# Side-chain replacements in a nanobody directed at a cyclin-dependent kinases regulatory subunit

The target was a eukaryotic cyclin-dependent kinases regulatory subunit.

Target sequence: MAHKQIYYSDKYFDEYYEYRHVMLPRELSKQVPKTHLMSEEEWRRLGVQQSLGWVHYMIHEPEPHILLFRRPLPKDQQK

Starting nanobody, numbered sequentially along the chain: QVQLVESGGGLVQPGRSLRLSCAASGYTISFALTAWYRQAPGKQRELVASILGEDRTYYADSVKGRFTISRDNGKNTVYLQMNSLKPEDTAVYYCNVLGYGYWGQGTQVTVSS

Structure prediction before any mutation:
Amino acid sequence: MAHKQIYYSDKYFDEYYEYRHVMLPRELSKQVPKTHLMSEEEWRRLGVQQSLGWVHYMIHEPEPHILLFRRPLPKDQQK
Amino acid sequence: QVQLVESGGGLVQPGRSLRLSCAASGYTISFALTAWYRQAPGKQRELVASILGEDRTYYADSVKGRFTISRDNGKNTVYLQMNSLKPEDTAVYYCNVLGYGYWGQGTQVTVSS
Repeated sequence: MAHKQIYYSDKYFDEYYEYRHVMLPRELSKQVPKTHLMSEEEWRRLGVQQSLGWVHYMIHEPEPHILLFRRPLPKDQQK
Repeated sequence: QVQLVESGGGLVQPGRSLRLSCAASGYTISFALTAWYRQAPGKQRELVASILGEDRTYYADSVKGRFTISRDNGKNTVYLQMNSLKPEDTAVYYCNVLGYGYWGQGTQVTVSS
């Protein structure tokens, strides 16, 4: 199943954001744009399933199939 | 606040080794993408090595087989072991975590005969 082949990392944190990375299988990696950060619609079209608010915030150029996400921490968890 | 401190640079002869350290404070770097970059005078900053999660690593072709990136989560530190150093490795080496636009002062590595 395509969804079972997508790997979702545990979350990690700094003071203001939570982070995760998502690793796509080879079939899907061909569809990842190398020149722009994906919108929510774009990465959901690839089959990435996660809650609202996640932003594809950078491209790791050597491995663009590894999608790097962050979103703001809830207000009560900041600081 | 988030701070990264690079250390371990120096002046060495070709063929020798150095180990660079990137110590993080203000957040935990476990699983985070951590990368070493270098910048030689007059050149653009280039990616040297990265580590993601526990064991996923990448190396630039120019350093494969000579450099090893590793992480010690207990010390919140990422290392770059640089073996068989060449004059072409001379640069300021920078640590970067999570793709922040933050670059510390770096640590100078000079390889000269």

All structures and binding outcomes described here were computed, not measured.

## 1. Y27I + Y100D

Predicted binding of the Y27I + Y100D variant was essentially unchanged, and the starting design was retained. In CDR1, isoleucine lay against target D14 as tyrosine had. In CDR3, aspartate gave up the tyrosine's hydrogen bonds to target D14 and Y19 and only grazed target Y57, while binder L98 lost its backbone hydrogen bond to Y57. The contacts did not explain why these losses were tolerated.

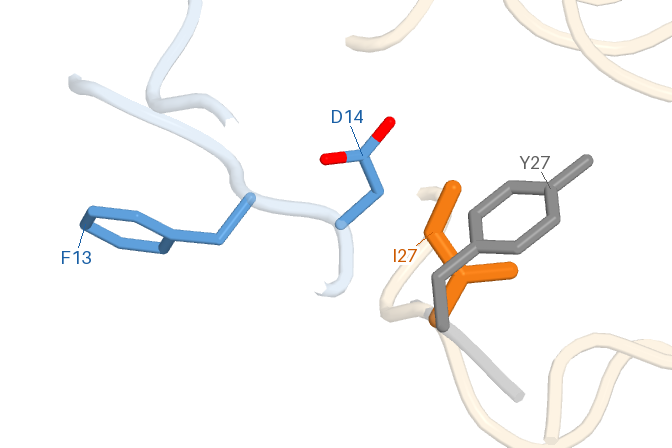
Y27I beside target F13 and D14, with the old side chain gray, the new one orange and target residues blue. The close-ups each come from a single predicted structure, whose polar contacts are dashed; the text goes by what most predictions agree on, which may be fewer bonds.

## 2. A32L + L52I + G99A

For A32L + L52I + G99A, the computed result was a gain over the starting design, and all three replacements were carried forward. Leucine at CDR1 position 32 reached target Y19 as well as Y12, and alanine in CDR3 met target Y57. Isoleucine in CDR2 kept target H21 but lost I66. Binder L98 exchanged its contacts with target Y12 and Y57 for M58, and binder T28 gained a backbone hydrogen bond to target E15. Added nonpolar surface against the tyrosines plausibly helped, although no replacement was isolated.

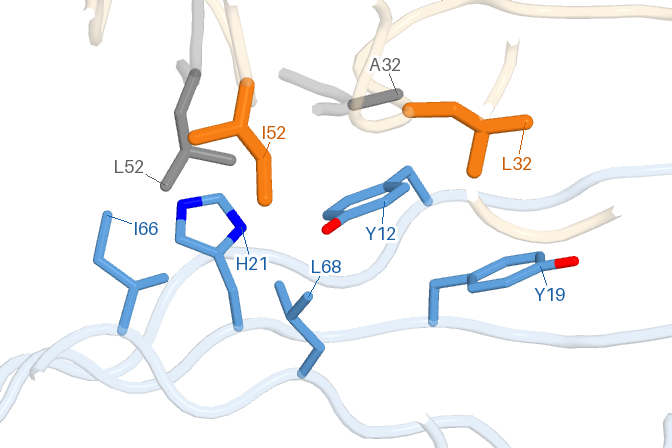
L52I and A32L with target Y12, Y19, H21, I66 and L68.

## 3. L32Q + L33K

The L32Q + L33K variant was predicted to bind far less tightly than the best design so far and was discarded. These CDR1 leucines had covered target Y12, Y19 and H60, and without them no reliable binding mode emerged. An amide and a charged amine were probably poor substitutes for hydrocarbon against these rings.

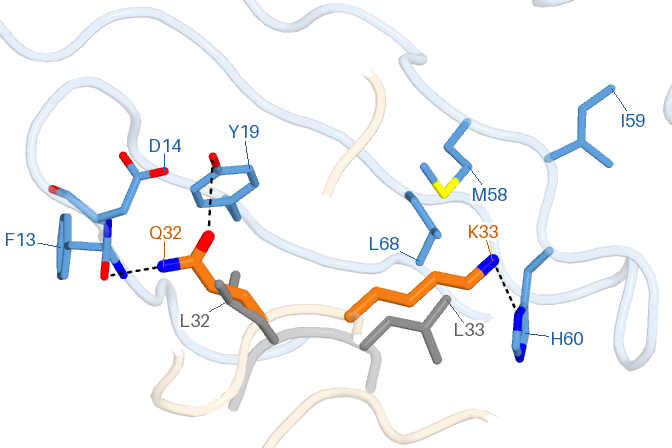
L33K and L32Q near target Y19, M58 and H60.

## 4. L32W + T57H + Y100R

One would expect L32W + T57H + Y100R to bind much more weakly than the best design so far, and it was dropped. The variant could not be placed on the target with confidence. Tryptophan may have been too bulky for leucine's place by target Y12 and Y19, and arginine removed the tyrosine that hydrogen-bonded to target D14 and Y19. Binder T57, in CDR2, had only brushed target E63.

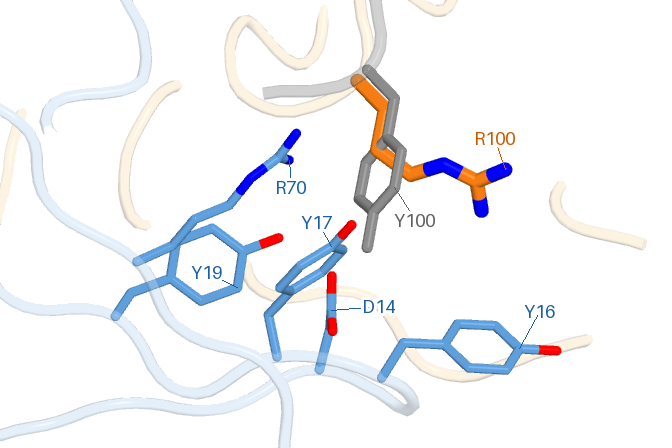
Y100R near target D14, Y19 and R70, with the variant laid onto the earlier design's pose.

## 5. G26N + T28R + I52T

Predicted binding was severely impaired by G26N + T28R + I52T, which was not kept. No dependable complex was obtained. In CDR1, G26 had been marginal, but T28 had hydrogen-bonded to target E15, and a long arginine might not reproduce that geometry despite its complementary charge. Threonine at 52 also offered less nonpolar surface to target H21.

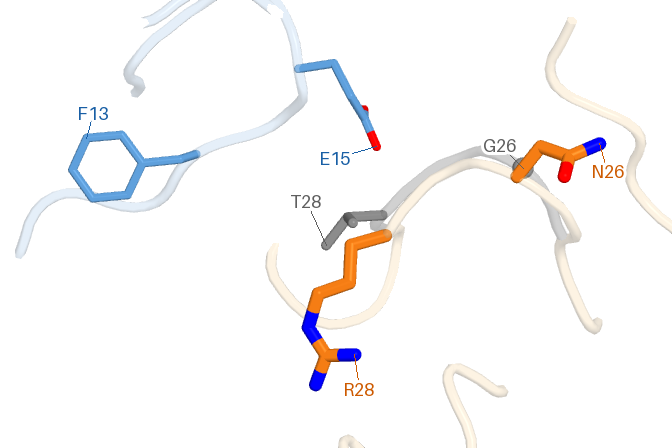
T28R and G26N near target F13 and E15, with the variant laid onto the earlier design's pose.

## 6. Y27W + F31Y + G53V

For Y27W + F31Y + G53V, the prediction was a large loss, leaving the best design so far in place. Binder Y27 and F31 had rested on target D14 and Y12, and G53 in CDR2 had skimmed target H21. Every replacement added bulk, so crowding was possible, but the variant's position was too uncertain to tell.

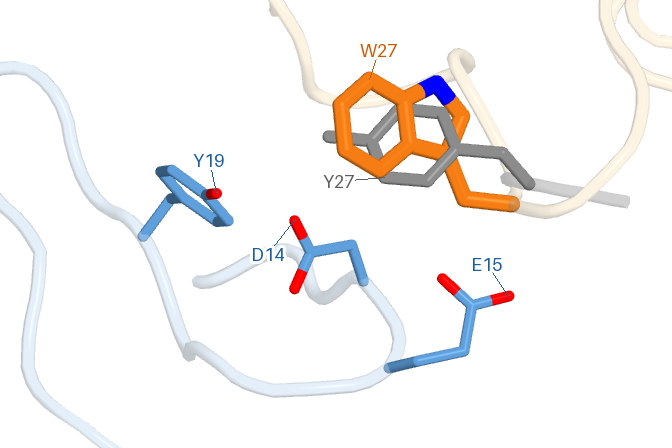
Y27W near target D14, E15 and Y19, with the variant laid onto the earlier design's pose.

## 7. Y27K + F31R + I52L

The modelled Y27K + F31R + I52L complex bound more tightly, and this variant became the best design so far. Lysine shifted the contact at position 27 from target D14 to E15, and arginine lay along target Y12 as phenylalanine had. The restored leucine reached I66 and L68 as well as H21 on the target's strands, while binder Y100 lost its hydrogen bond to target Y19. Positive charge near an acidic loop and fuller hydrophobic packing could both have contributed.

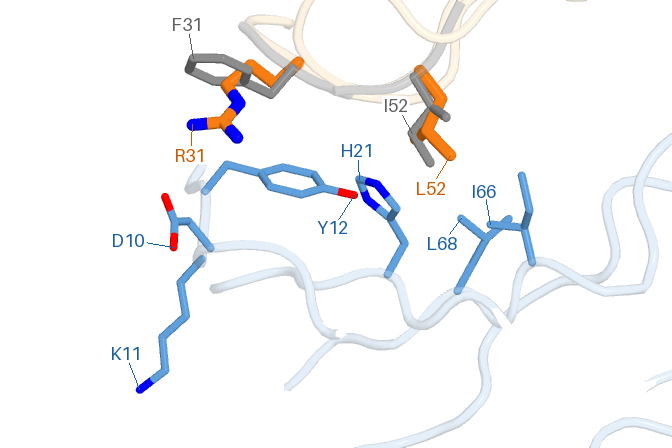
I52L and F31R with target Y12, H21, I66 and L68.

## 8. L33M + L52I + G101D

L33M + L52I + G101D would be expected to bind more weakly than the best design so far and was set aside. Methionine kept target H60 but lost M58, and isoleucine lost target L68, suggesting that leucine's shape fitted these sites better. CDR3 position 101 made no lasting contact as either residue. Binder L98 gained target H60, while binder K27 left target E15.

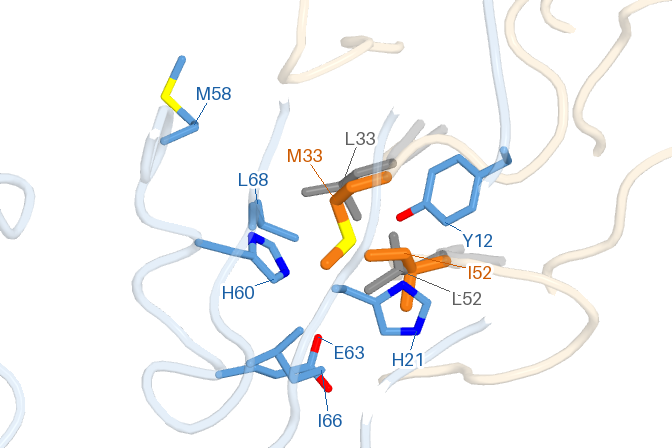
L52I and L33M with target H21, M58, H60, I66 and L68.

## 9. K27Y + L32A + L98I

Computed binding fell sharply with K27Y + L32A + L98I, and the variant was rejected. It had no credible docked arrangement. The first two replacements restored starting residues, removing side chains that had touched target E15 and Y19. The third moved a branch point closer to the backbone, which may have spoiled the fit against target M58.

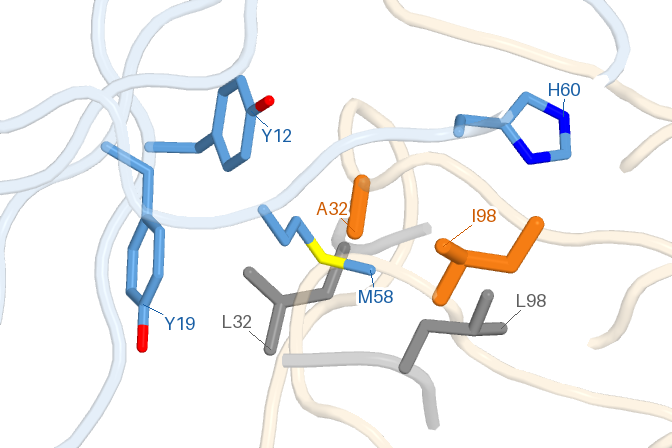
L98I and L32A with target Y12, Y19, M58 and H60.

## 10. L33R + R56H

The predicted result for L33R + R56H was a large loss relative to the best design so far, which was retained. Arginine at 33 left target M58 and H60 for H21 and a salt bridge with E63. Histidine at CDR2 position 56 kept none of the old arginine's packing on target M23 and I66, salt bridge to E63 or hydrogen bond to H65. The nanobody shifted, bringing framework Y37 and L47 to target E63 but breaking CDR1 contacts with target Y12, E15 and Y19. The new salt bridge apparently could not compensate.

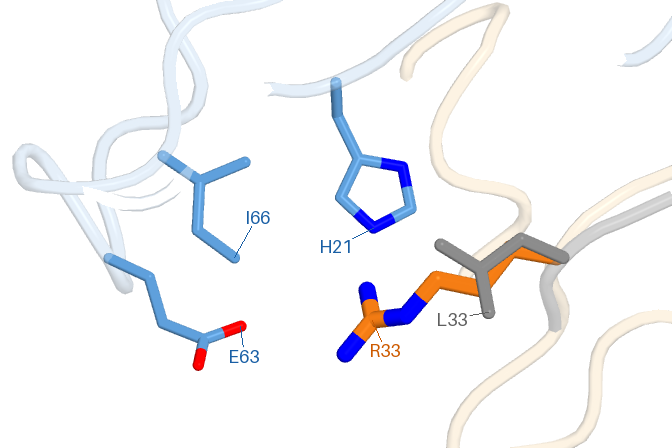
L33R with target H21, E63 and I66, with the old binder laid onto the new pose.

## 11. G26R + T28Y + Y58M

G26R + T28Y + Y58M was modelled as binding less tightly than the best design so far and was not adopted. Arginine formed a salt bridge with target E15, but binder K27 lost that residue, and tyrosine traded threonine's hydrogen bonds to E15 for contact with target D14. In CDR2, methionine preserved the packing against target P62 and E63. The lost hydrogen bonds were a plausible cause.

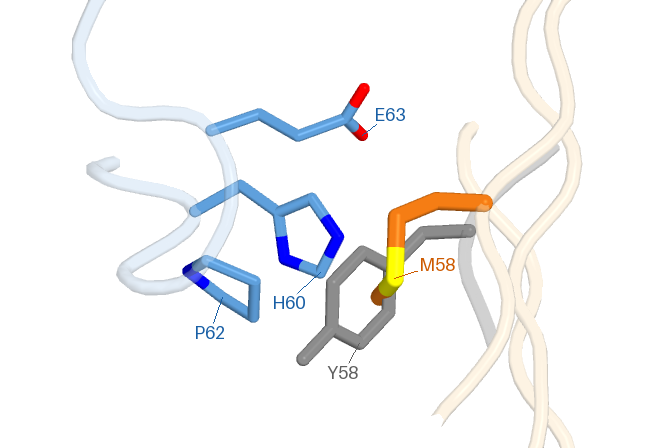
Y58M with target H60, P62 and E63.

## 12. G26T + T57H

One would expect G26T + T57H to bind about as tightly as the best design so far, which stayed in place. Before and after, binder positions 26 and 57 only grazed target E15 and E63, respectively. This tolerance suggested that T57H had not driven the loss in trial 4.

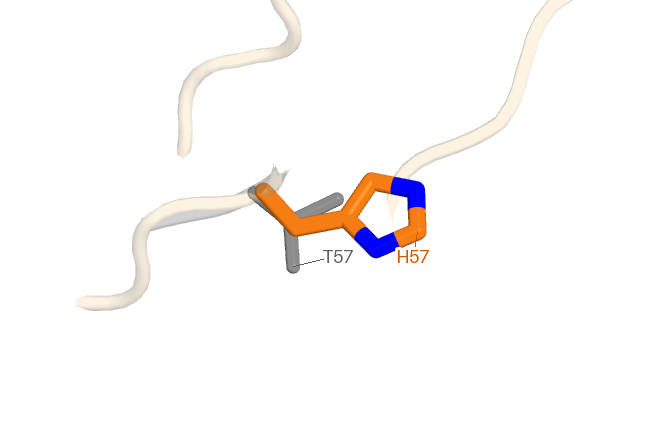
T57H, with no target residue close enough to be drawn.

## 13. S30T + L52Q + L98V

Predicted binding was impaired in S30T + L52Q + L98V, and it was discarded. Glutamine hydrogen-bonded to target H21 and touched Y12 but abandoned I66 and L68. Valine moved from target M58 to H60 and L68, and CDR1 position 30 lost its faint contact with target Y12. As the nanobody shifted, its L33 and Y37 found new contacts, but its R31 and L32 left target Y12 and its K27 left E15. A polar side chain probably suited the hydrophobic strand surface poorly.

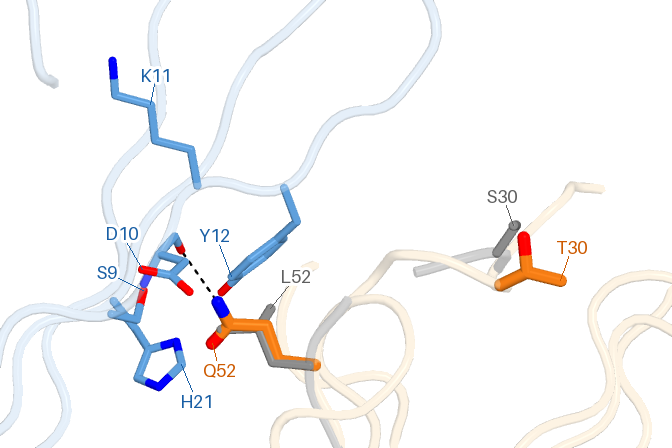
L52Q and S30T near target Y12 and H21, with the old binder laid onto the new pose.

## 14. L33Q + R56K + L98V

For L33Q + R56K + L98V, the calculation gave a large loss, and the best design so far was kept. No trustworthy pose was found. Both leucines touching target M58 had been replaced, which may have undermined that patch. Lysine preserved the charge at 56, though not arginine's shape or hydrogen-bonding geometry.

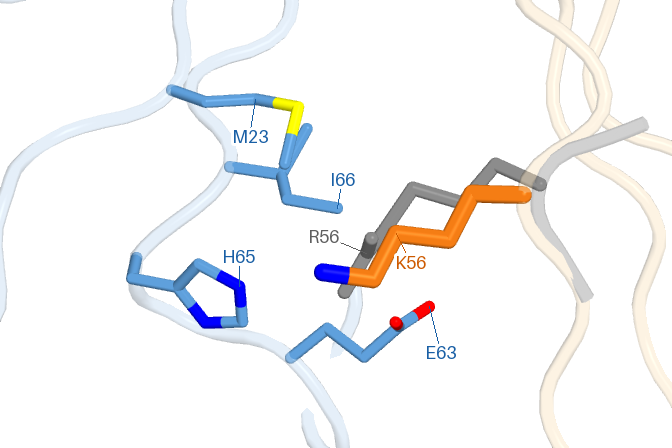
R56K near target M23, E63, H65 and I66, with the variant laid onto the earlier design's pose.

## 15. R31F + L98N

The R31F + L98N variant was predicted to bind less tightly than the best design so far and was dropped. The new side chains still met target Y12 and M58, respectively. Binder Y100 regained its hydrogen bond to target Y19, while framework L47 lost target P62. These contacts explained little, although an amide against methionine and the loss of positive charge might each have been costly.

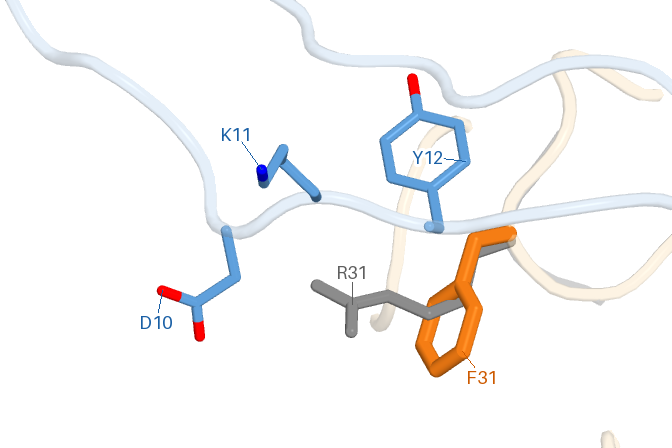
R31F with target D10, K11 and Y12.

## 16. K27R + R56L

K27R + R56L would be expected to bind more tightly, and it became the best design so far. Arginine at 27 touched target Y16 in addition to E15. Leucine at 56 rested on target H21 and M23, giving up I66, the salt bridge to E63 and the hydrogen bond to H65. Those polar interactions were thus dispensable here, perhaps because a compact hydrophobe suited the strand surface, although either replacement could have supplied the gain.

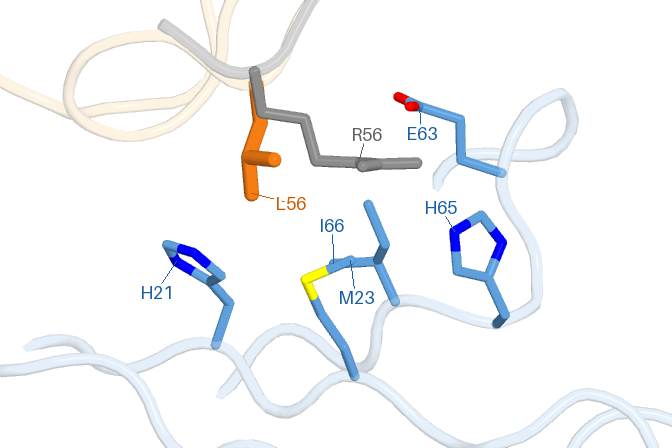
R56L with target H21, M23, E63, H65 and I66.

## 17. L52I + Y100G

Computed binding was impaired by L52I + Y100G, which was not carried forward. Isoleucine retained target H21, I66 and L68, while binder L56 moved from H21 to I66. Glycine lost both the packing and the hydrogen bond with target D14. This was the more visible loss, but given the tolerance of Y100D in trial 1, it could not be blamed with certainty.

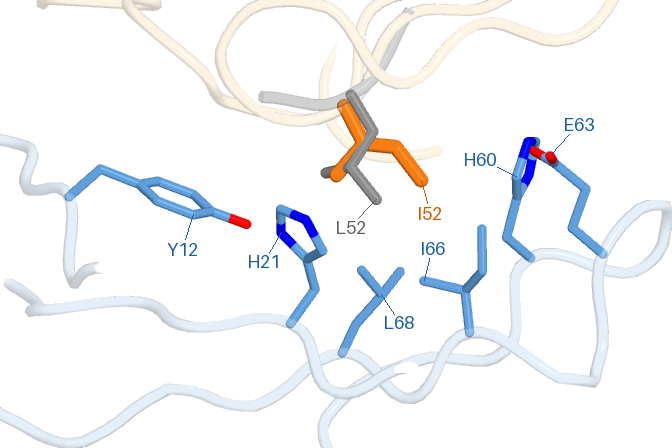
L52I with target H21, I66 and L68 among the surrounding residues.

## Final design and the preferences of the target

The best design overall came from trial 16 and differed from the start by Y27R + F31R + A32L + R56L + G99A. It was predicted to bind far better than the starting nanobody, with moderate confidence in the interface.

Final sequence: QVQLVESGGGLVQPGRSLRLSCAASGRTISRLLTAWYRQAPGKQRELVASILGEDLTYYADSVKGRFTISRDNGKNTVYLQMNSLKPEDTAVYYCNVLAYGYWGQGTQVTVSS

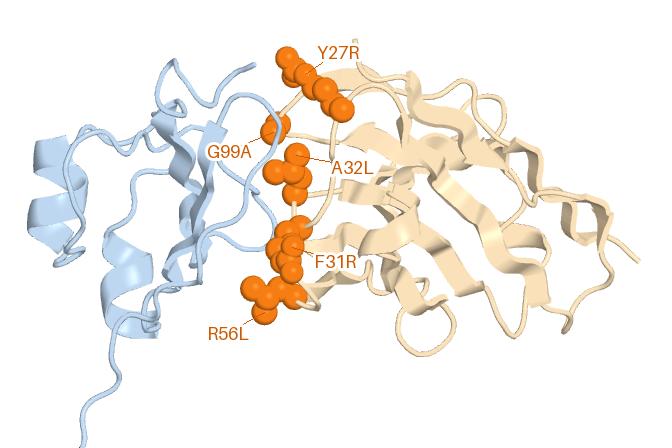
The final complex, with the target pale blue, the binder pale orange and side chains that differ from the start as orange spheres.

Because replacements were always combined, preferences at individual positions remained inferences. The predictions favored leucines across the target's aromatic and hydrophobic surface: binder L32 on target Y12 and Y19, L33 on M58 and H60, L52 on H21, I66 and L68, L56 on H21 and M23, and L98 on M58. Binder A99 added a small contact with target Y57, while the unchanged S50 hydrogen-bonded to target H60 and Y58 covered target P62 and E63.

Along the target's acidic loop, the predictions favored arginine at binder position 27 beside E15 and Y16, arginine at 31 on Y12, and threonine at 28 to hydrogen-bond with E15. Tyrosine at 100, against target D14, was less clearly required, and positions 26 and 57 tolerated modest change.

The predictions disfavored variants with polar or charged residues at binder positions 32, 33, 52 or 98, a much larger or smaller residue at 32, or a beta-branched one at 98. New salt bridges did not improve predicted binding when established packing or hydrogen bonds were lost with them.